Fitting a nanobody to a DUF7878 domain-containing protein

The surface this nanobody covers on its target, a DUF7878 domain-containing protein, is largely helical. Acidic side chains lie beside a hydrophobic patch, and nearby loops and the chain's final phenylalanine complete the site. All structures and binding outcomes here are computed rather than measured.

Target sequence: MGSARGDQALKFACRNFGAPDLRRRGLTASSAPVAVLLVDIEADLAISDGSRTLWNEERFPVAELARALSLWLRLPDGERGNFTFDSMTYDVLGAVRITASDEGWQVGSVFAADAPIPPVTWESLLPELVDFIEEVRDRVTALGINPDFIPGF

Starting nanobody: EVQLVESGGGLVQAGGSLRLSCAASGRTSLIILMGWFRQAPGKERTFVARITTKGGYTYYADSVKGRFTISRDNAKNTVYLQMNSLKPEDTAIYYCAALSIEFISEGYGYWGQGTQVTVSS

Predicted starting complex, target first:
């Protein structure tokens, strides 16, 4: 028998975090416009349940995702709704989706529709989303970039 | 349902150190982020540092980077602020605050009573 629903917490993990194209554009950490930072800051993003990777995408725009999630979480409770990532990098909506259902919150991707992640509780998901946002802000700071374009908590 | 109690404030000479503690009690499972704020006489309260409860990710105000360190003891539901190389400008009432699942869009909903830090020349 697999894990019971609600026993597992999702983890958003970043590997190979960087902004490899900034110097090619002739820009520094202090001179880059936000639109460039949102495109150039990338990592290999993986979502796991602690034992196996459920979804991953290389060279993902993790700063853009973190900013979108931060802004979404700041919406008033009655206005927040579901999350659908609308990225400058992708032609389609929903590279990351977070959707309420009768069984909890489902994190998904249009790129991985055939391997759905089981729903989790908001109480387990929200701390991980906040951790992801703050991790990206920390990693951005480590690159010498002011993280304020990704609102923190 | 969450209570925060600060301790560790006091009088210290410039260049000295203090360690503040903030103990959380009650429904601590609701807390996702804890932080320190300070209010100097006649000024607005300002952000000092924060730490996430799950992954321990930290962030600092520019005025304290390199001098202050925030940390957490998971077993005690306690957050610490180690303050080194103190300056007279650090004189303030220091407040512990918590962001809970309940109030993610509204900001820090739980606050301690504050602890006074005075840095003399």
């Amino acid at each position: 028998m697999g894990s019971a629903r609600g026993d597992q917490a999702l983890k958003f993990a970043c590997r190979n975090f960087g902004a490899p194209d900034l110097r090619r554009r002739g820009l520094t950490a202090s001179s880059a416009p936000v639109a460039v930072l949102l495109v150039d800051i990338e990592a290999d993003l993986a979502i796991s349940d602690g034992s196996r990777t459920l979804w991953n995408e290389e060279r993902f725009p993790v700063a853009e995702l973190a900013r979108a999630l931060s802004l979404w979480l700041r919406l008033p409770d009655g206005e927040r709704g579901n999350f659908t990532f609308d990225s400058m990098t992708y032609d389609v909506l929903g590279a990351v989706r977070i959707t309420a259902s009768d069984e909890g919150w489902q994190v998904g991707s249009v790129f991985a529709a055939d391997a759905p992640i089981p729903p989790v509780t908001w109480e387990s998901l929200l701390p991980e989303l906040v951790d992801f946002i703050e991790e990206v802000r920390d990693r951005v700071t480590a690159l010498g970039i002011n993280p304020d374009f990704i609102p923190g908590f | 349902e969450v209570q925060l109690v600060e301790s560790g404030g006091g009088l210290v000479q410039a260049g000295g150190s203090l360690r503040l503690s903030c103990a959380a009690s009650g429904r601590t499972s609701l807390i996702i982020l804890m932080g320190w704020f300070r209010q100097a006489p006649g000024k607005e309260r300002t952000f000092v540092a924060r730490i996430t409860t799950k992954g321990g990710y930290t962030y600092y105000a520019d005025s304290v980077k390199g001098r202050f360190t925030i940390s957490r003891d998971n077993a005690k539901n306690t957050v610490y602020l180690q303050m080194n190389s103190l300056k007279p400008e650090d004189t303030a009432i220091y407040y512990c605050a918590a962001l809970s699942i309940e109030f993610i869009s509204e900001g820090y909903g739980y606050w301690g009573q504050g602890t006074q830090v005075t840095v003399s020349s």

Numbering is sequential along each chain, with no antibody scheme. At the start, the binder's CDR1 and CDR3 loops rest mainly on target Leu126, Pro127 and Phe153, while CDR2 faces the target's acidic Glu128, Asp131, Glu134 and Glu135. Each round edits the best binder so far, the parent sequence.

Round 1. Would Thr52→Asp + Leu99→Asp + Ile104→Asn be a gain or a loss for binding?

Result: A large predicted loss. In the parent sequence, Thr52 hydrogen-bonds to target Asp131, Leu99 touches target Phe153, and Ile104 spans target Leu126 and Phe153. The variant cannot be placed reliably. It plausibly suffers from setting acid against acid and polar groups against hydrophobic ones.

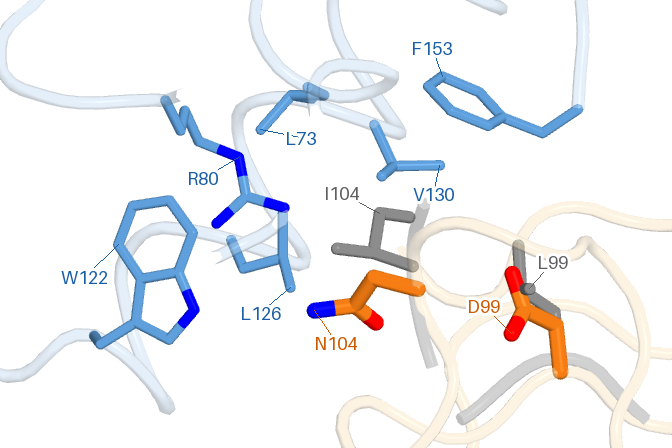
Ile104→Asn and Leu99→Asp are overlaid on the parent pose near target Leu126 and Phe153, with old side chains gray, new ones orange and target residues blue. Dashes in these pictures mark polar contacts in a single prediction; a bond that most other predictions lack is treated as absent in the text.

Round 2. Compared with the parent sequence, does Leu33→Ile + Tyr57→Ser + Leu99→Val improve binding?

Result: No, predicted binding declines sharply. Both original leucines touch target Phe153, while binder Tyr57 lies across target Asp131, Glu134 and Glu135, hydrogen-bonding to the last. No dependable arrangement emerges for the variant. Serine is probably too short to replace the ring, and the beta-branched replacements may fit the phenylalanine poorly.

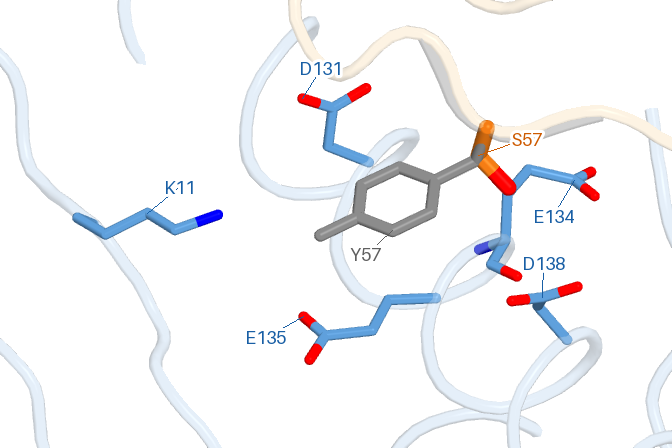
Tyr57→Ser is overlaid on the parent pose beside target Asp131, Glu134 and Glu135.

Round 3. Does Ile32→Val + Ile104→Val undermine what the parent sequence already does well?

Result: No, it keeps pace in the prediction, though it is not adopted. Binder Val104 still reaches target Leu126 and Phe153, while binder Val32 keeps target Pro127 but loses Leu126. Elsewhere, binder Leu33 leaves target Phe153, and binder Lys54 gains a hydrogen bond to the backbone of target Leu10. These small changes may offset one another.

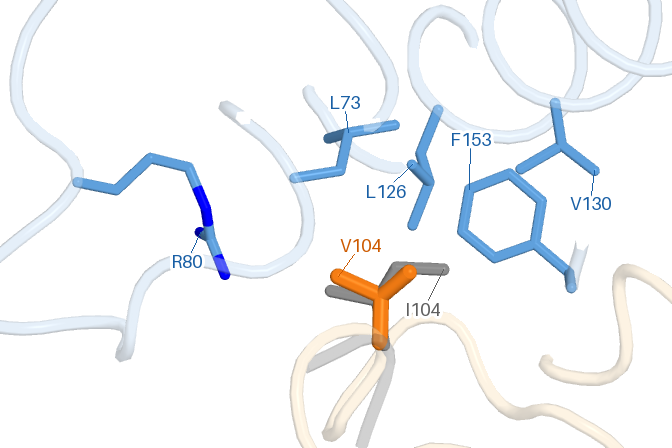
Ile104→Val is shown with target Leu126, Val130 and Phe153.

Round 4. Does Ile32→Leu + Tyr59→Glu weaken or strengthen the association with the target?

Result: It strengthens the modelled association, and both edits carry forward. Binder Leu32 touches target Leu126 and Pro127, just as isoleucine does. Binder position 59 trades contact with target Pro147 for a salt bridge to Arg137, although it also approaches the target's like-charged Glu134. The gain could come from the bridge, a better leucine fit, or both.

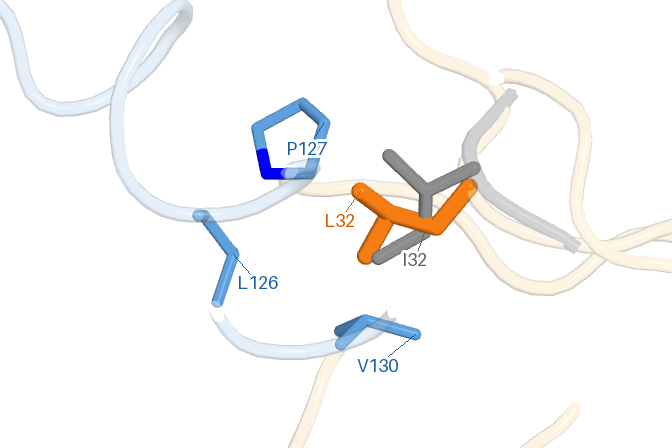
Ile32→Leu is shown with target Leu126, Pro127 and Val130.

Round 5. Would you say Leu33→Tyr + Glu59→Tyr favors or disfavors binding?

Result: It favors predicted binding, and both edits join the parent sequence. Leucine at binder position 33 touches target Val130 and Phe153. Tyrosine keeps both and also reaches target Glu134, forming a hydrogen bond. The restored binder Tyr59 gives up the salt bridge and the nearby like charge, only grazing target Arg137 and Asp148. A ring tipped with a hydroxyl seems to suit position 33, where hydrophobic and acidic surfaces meet, but the edits are not tested separately.

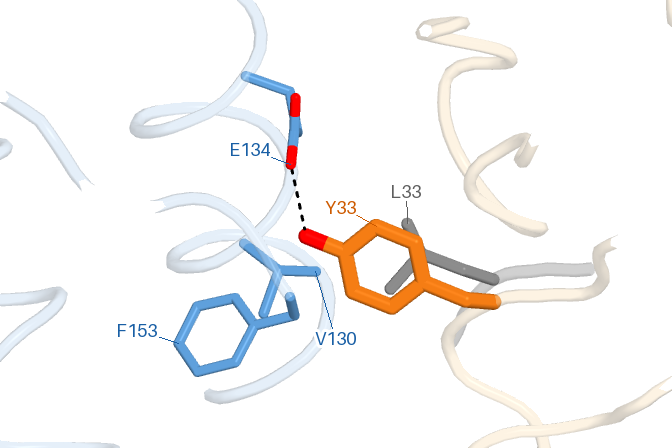
Leu33→Tyr is shown with target Val130, Glu134 and Phe153.

Round 6. How would you rate Arg50→Gln + Tyr108→Met as a change to binding?

Result: Most likely harmful, by a wide computed margin. Binder Arg50, though close to the target's positive Arg137, forms a salt bridge with target Glu134, rests against Gly152 and Phe153, and hydrogen-bonds to the Phe153 backbone. Glutamine retains only that hydrogen bond. Binder Tyr108 merely brushes target Phe153 here, and methionine finds no lasting contact. Losing arginine's charge and reach is a plausible cause.

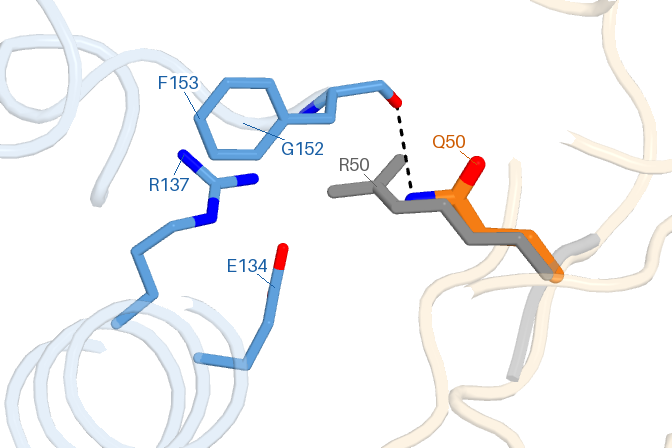
Arg50→Gln is shown with target Glu134, Arg137, Gly152 and Phe153.

Round 7. Is Tyr57→Trp + Tyr59→Trp + Leu99→Ile a gain or a loss?

Result: A large loss in predicted binding. Binder Trp57 keeps target Asp131, Glu134 and Glu135 and adds Asp138. Binder Trp59 settles against target Pro147, and binder Ile99 still meets target Phe153. The contacts do not explain this outcome.

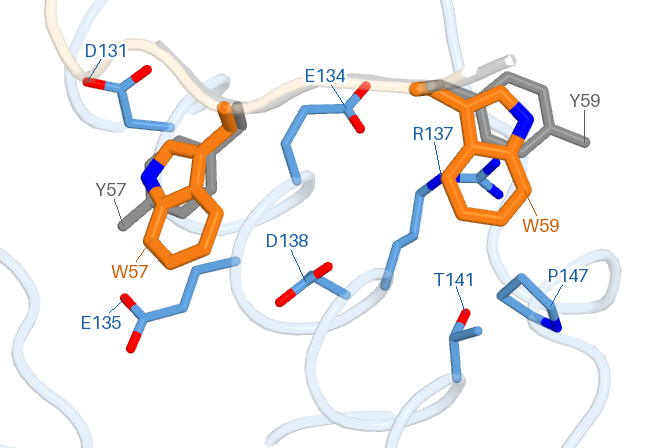
Tyr57→Trp and Tyr59→Trp are shown with target Glu134, Glu135, Asp138 and Pro147.

Round 8. Does the Tyr33→Trp + Lys54→Met + Gly55→Ser version improve on the parent sequence?

Result: No, computed binding falls steeply. The edits disturb three polar links: binder Tyr33 to target Glu134, the salt bridge from binder Lys54 to target Glu128, and the backbone hydrogen bond from binder Gly55 to target Asp131. The variant's placement is uncertain, but removing a hydroxyl and a positive charge probably suits this acidic surface badly.

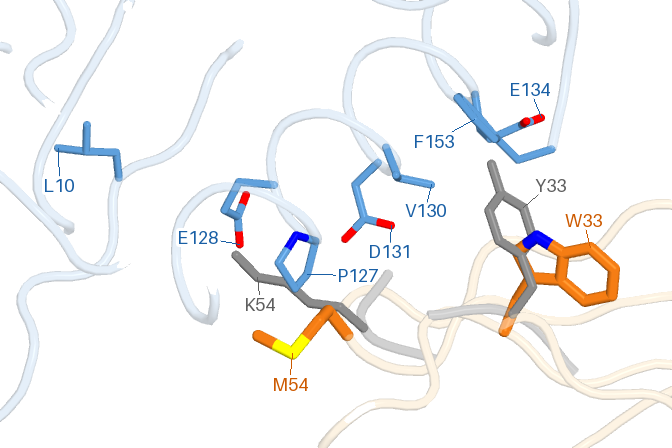
Tyr33→Trp and Lys54→Met are shown with target Glu128, Val130, Glu134 and Phe153.

Round 9. Does Leu30→Ser + Lys54→Arg + Gly55→Lys undermine what the parent sequence achieves?

Result: No, it is predicted to build on it, and all three edits are kept. Binder Arg54 preserves lysine's contact with target Pro127 and its salt bridge to Glu128, then adds a bridge to Asp131. Binder Lys55 lies against that same aspartate, replacing glycine's backbone hydrogen bond. Binder position 30 has no stable target contact before or after.

Nearby, binder Thr52 loses its hydrogen bond to target Asp131, binder Tyr57 exchanges target Asp131 for Asp138, and binder Ile101 leaves target Glu123. Extra positive charge facing the acidic helix may outweigh these losses.

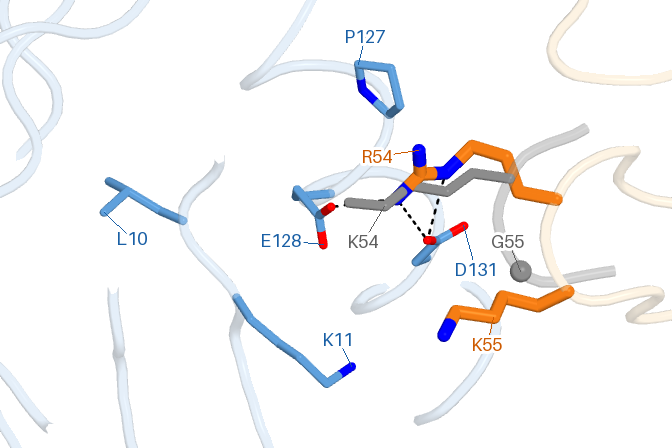
Lys54→Arg and Gly55→Lys are shown with target Pro127, Glu128 and Asp131.

Round 10. Does Tyr33→Trp + Arg54→Asn + Ile104→Asn weaken or strengthen the association?

Result: It greatly weakens the predicted association. With no trustworthy pose, we can reason only from the old contacts. Tryptophan lacks the hydroxyl that binder Tyr33 offers target Glu134. Asparagine cannot reproduce arginine's salt bridges to target Glu128 and Asp131, and is probably a poor substitute for isoleucine against target Leu126 and Phe153.

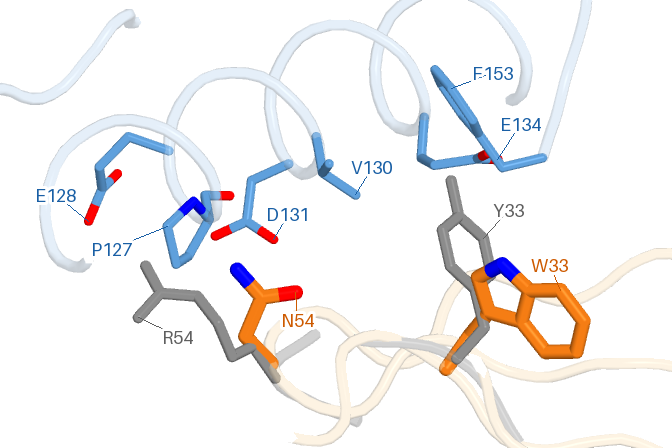
Arg54→Asn and Tyr33→Trp are overlaid on the parent pose near target Glu128, Asp131 and Glu134.

Round 11. Does Tyr33→Lys + Tyr57→Ser favor or disfavor binding?

Result: It strongly disfavors modelled binding. In the parent sequence, Tyr33 covers target Val130, Glu134 and Phe153, and Tyr57 covers target Glu134, Glu135 and Asp138. The variant finds no convincing position. Lysine might seem attractive near a glutamate, but its charge apparently cannot make up for removing both rings.

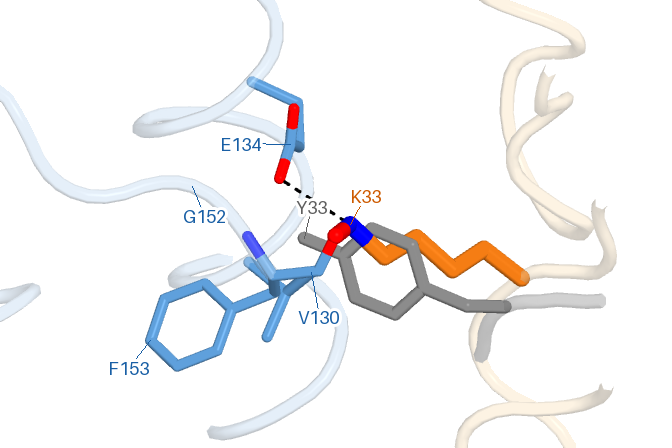
Tyr33→Lys is shown with target Val130, Glu134 and Phe153.

Round 12. How should we rate Arg50→Lys + Tyr57→Asp + Ser105→Gly?

Result: Most likely very harmful, according to the prediction. At stake are binder Arg50's links to target Glu134 and Phe153, binder Tyr57's seat on the acidic helix, and binder Ser105's contact with target Arg74. The new contacts cannot be assigned reliably. Aspartate may be repelled by the target's acids, and lysine keeps arginine's charge without its flat, hydrogen-bonding head.

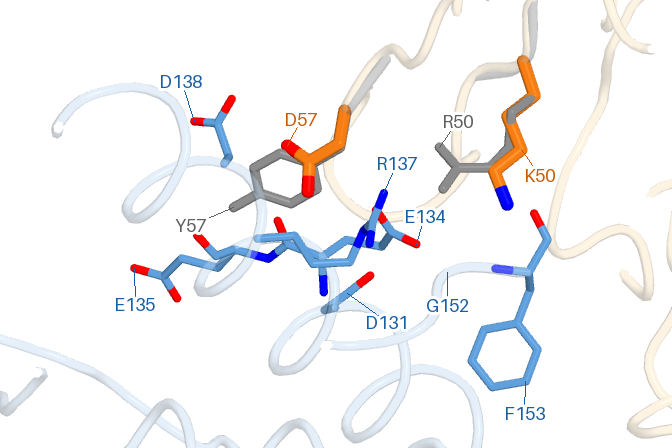
Arg50→Lys and Tyr57→Asp are overlaid on the parent pose near target Glu134, Glu135, Asp138 and Phe153.

Round 13. Would Tyr33→Phe + Tyr108→Val bring a gain or a loss?

Result: A predicted loss. Binder Phe33 retains contact with target Val130, Glu134 and Phe153 but cannot hydrogen-bond to the glutamate. In this parent sequence, Tyr108 touches target Phe153 and hydrogen-bonds to its backbone, whereas valine does neither. Either edit could account for the decline.

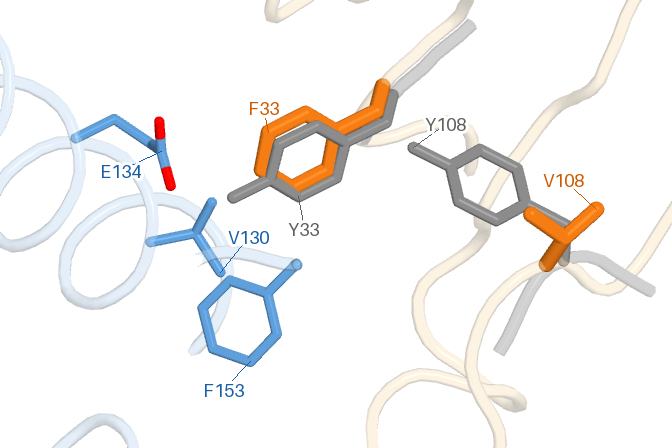
Tyr33→Phe and Tyr108→Val are shown with target Val130, Glu134 and Phe153.

Round 14. Set beside the parent sequence, does Tyr33→Ile + Ile104→Val improve binding?

Result: No, expected binding drops a long way. Both new side chains keep their predecessors' target neighbors, but the hydrogen bond to target Glu134 disappears. Because binder Val104 is tolerated in round 3, suspicion falls on the loss of Tyr33, although that earlier round has a different background.

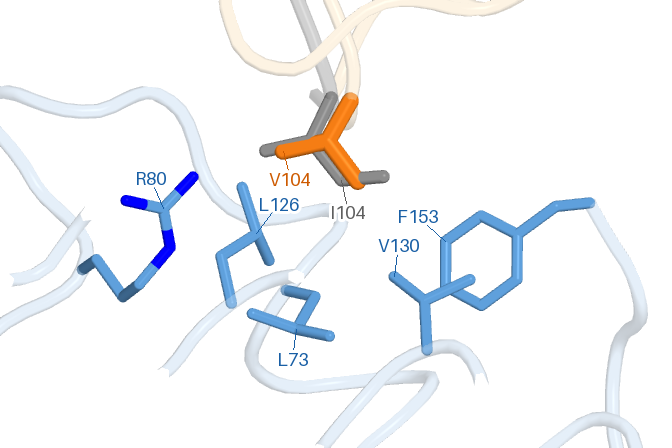
Ile104→Val is shown among target Leu73, Leu126, Val130 and Phe153.

Round 15. Does Ile104→Leu + Ser105→Val undermine what the parent sequence does well?

Result: Yes, it undermines predicted binding. Binder Leu104 still meets target Leu126 and Phe153, and binder Val105 still meets target Arg74. Elsewhere, binder Ile101 gains target Pro127, but binder Leu32 loses target Leu126, and binder Tyr108 loses both its packing and its hydrogen bond with target Phe153. Small changes in shape may therefore unsettle neighboring residues.

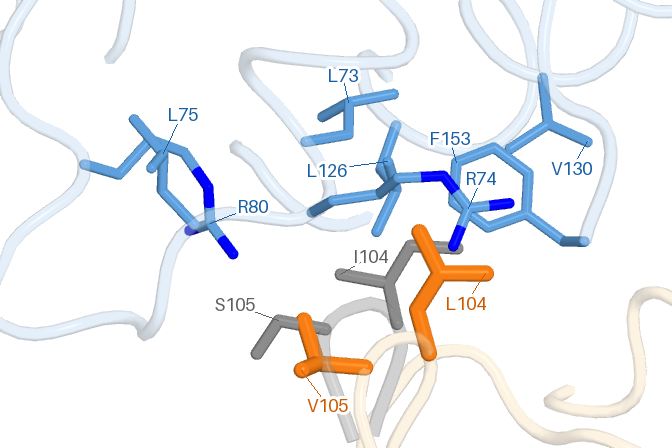
Ile104→Leu and Ser105→Val are shown with target Arg74, Leu126 and Phe153.

The best design overall comes from round 9 and is predicted to bind far better than the start. It carries Leu30→Ser + Ile32→Leu + Leu33→Tyr + Lys54→Arg + Gly55→Lys. In its confidently modelled interface, the restored binder Tyr59 hydrogen-bonds to target Asp148.

Final nanobody: EVQLVESGGGLVQAGGSLRLSCAASGRTSSILYMGWFRQAPGKERTFVARITTRKGYTYYADSVKGRFTISRDNAKNTVYLQMNSLKPEDTAIYYCAALSIEFISEGYGYWGQGTQVTVSS

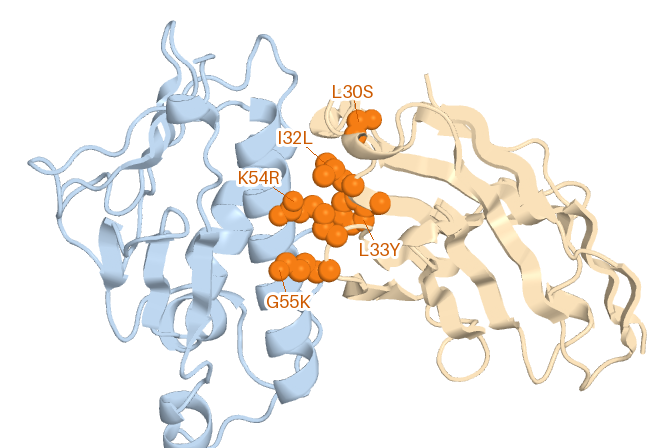
The whole final complex is shown with the target pale blue, the binder pale orange and the side chains that differ from the start as orange spheres.

So what does this target want from a binder? Since the edits always come in groups, preferences at single positions are inferences. Along the target's acidic helix, the predictions favor positive side chains in CDR2: Arg50 facing target Glu134, Arg54 bridging target Glu128 and Asp131, and Lys55 beside target Asp131. They favor tyrosine at binder position 57, lying along those acids, and at binder position 33, where it covers target Val130 and Phe153 while hydrogen-bonding to Glu134. Around target Leu126, Pro127 and Phe153, they favor the binder's aliphatic Leu32, Leu99, Ile101 and Ile104, with its Tyr108 reaching the target's terminal backbone.

The predictions argue against acids at binder positions 52 and 57, polar side chains at 99 and 104, and replacing Arg50 or the interface tyrosines at 33, 57 and 108. Extra bulk offers no shortcut, since every variant that introduces tryptophan is predicted to fare much worse.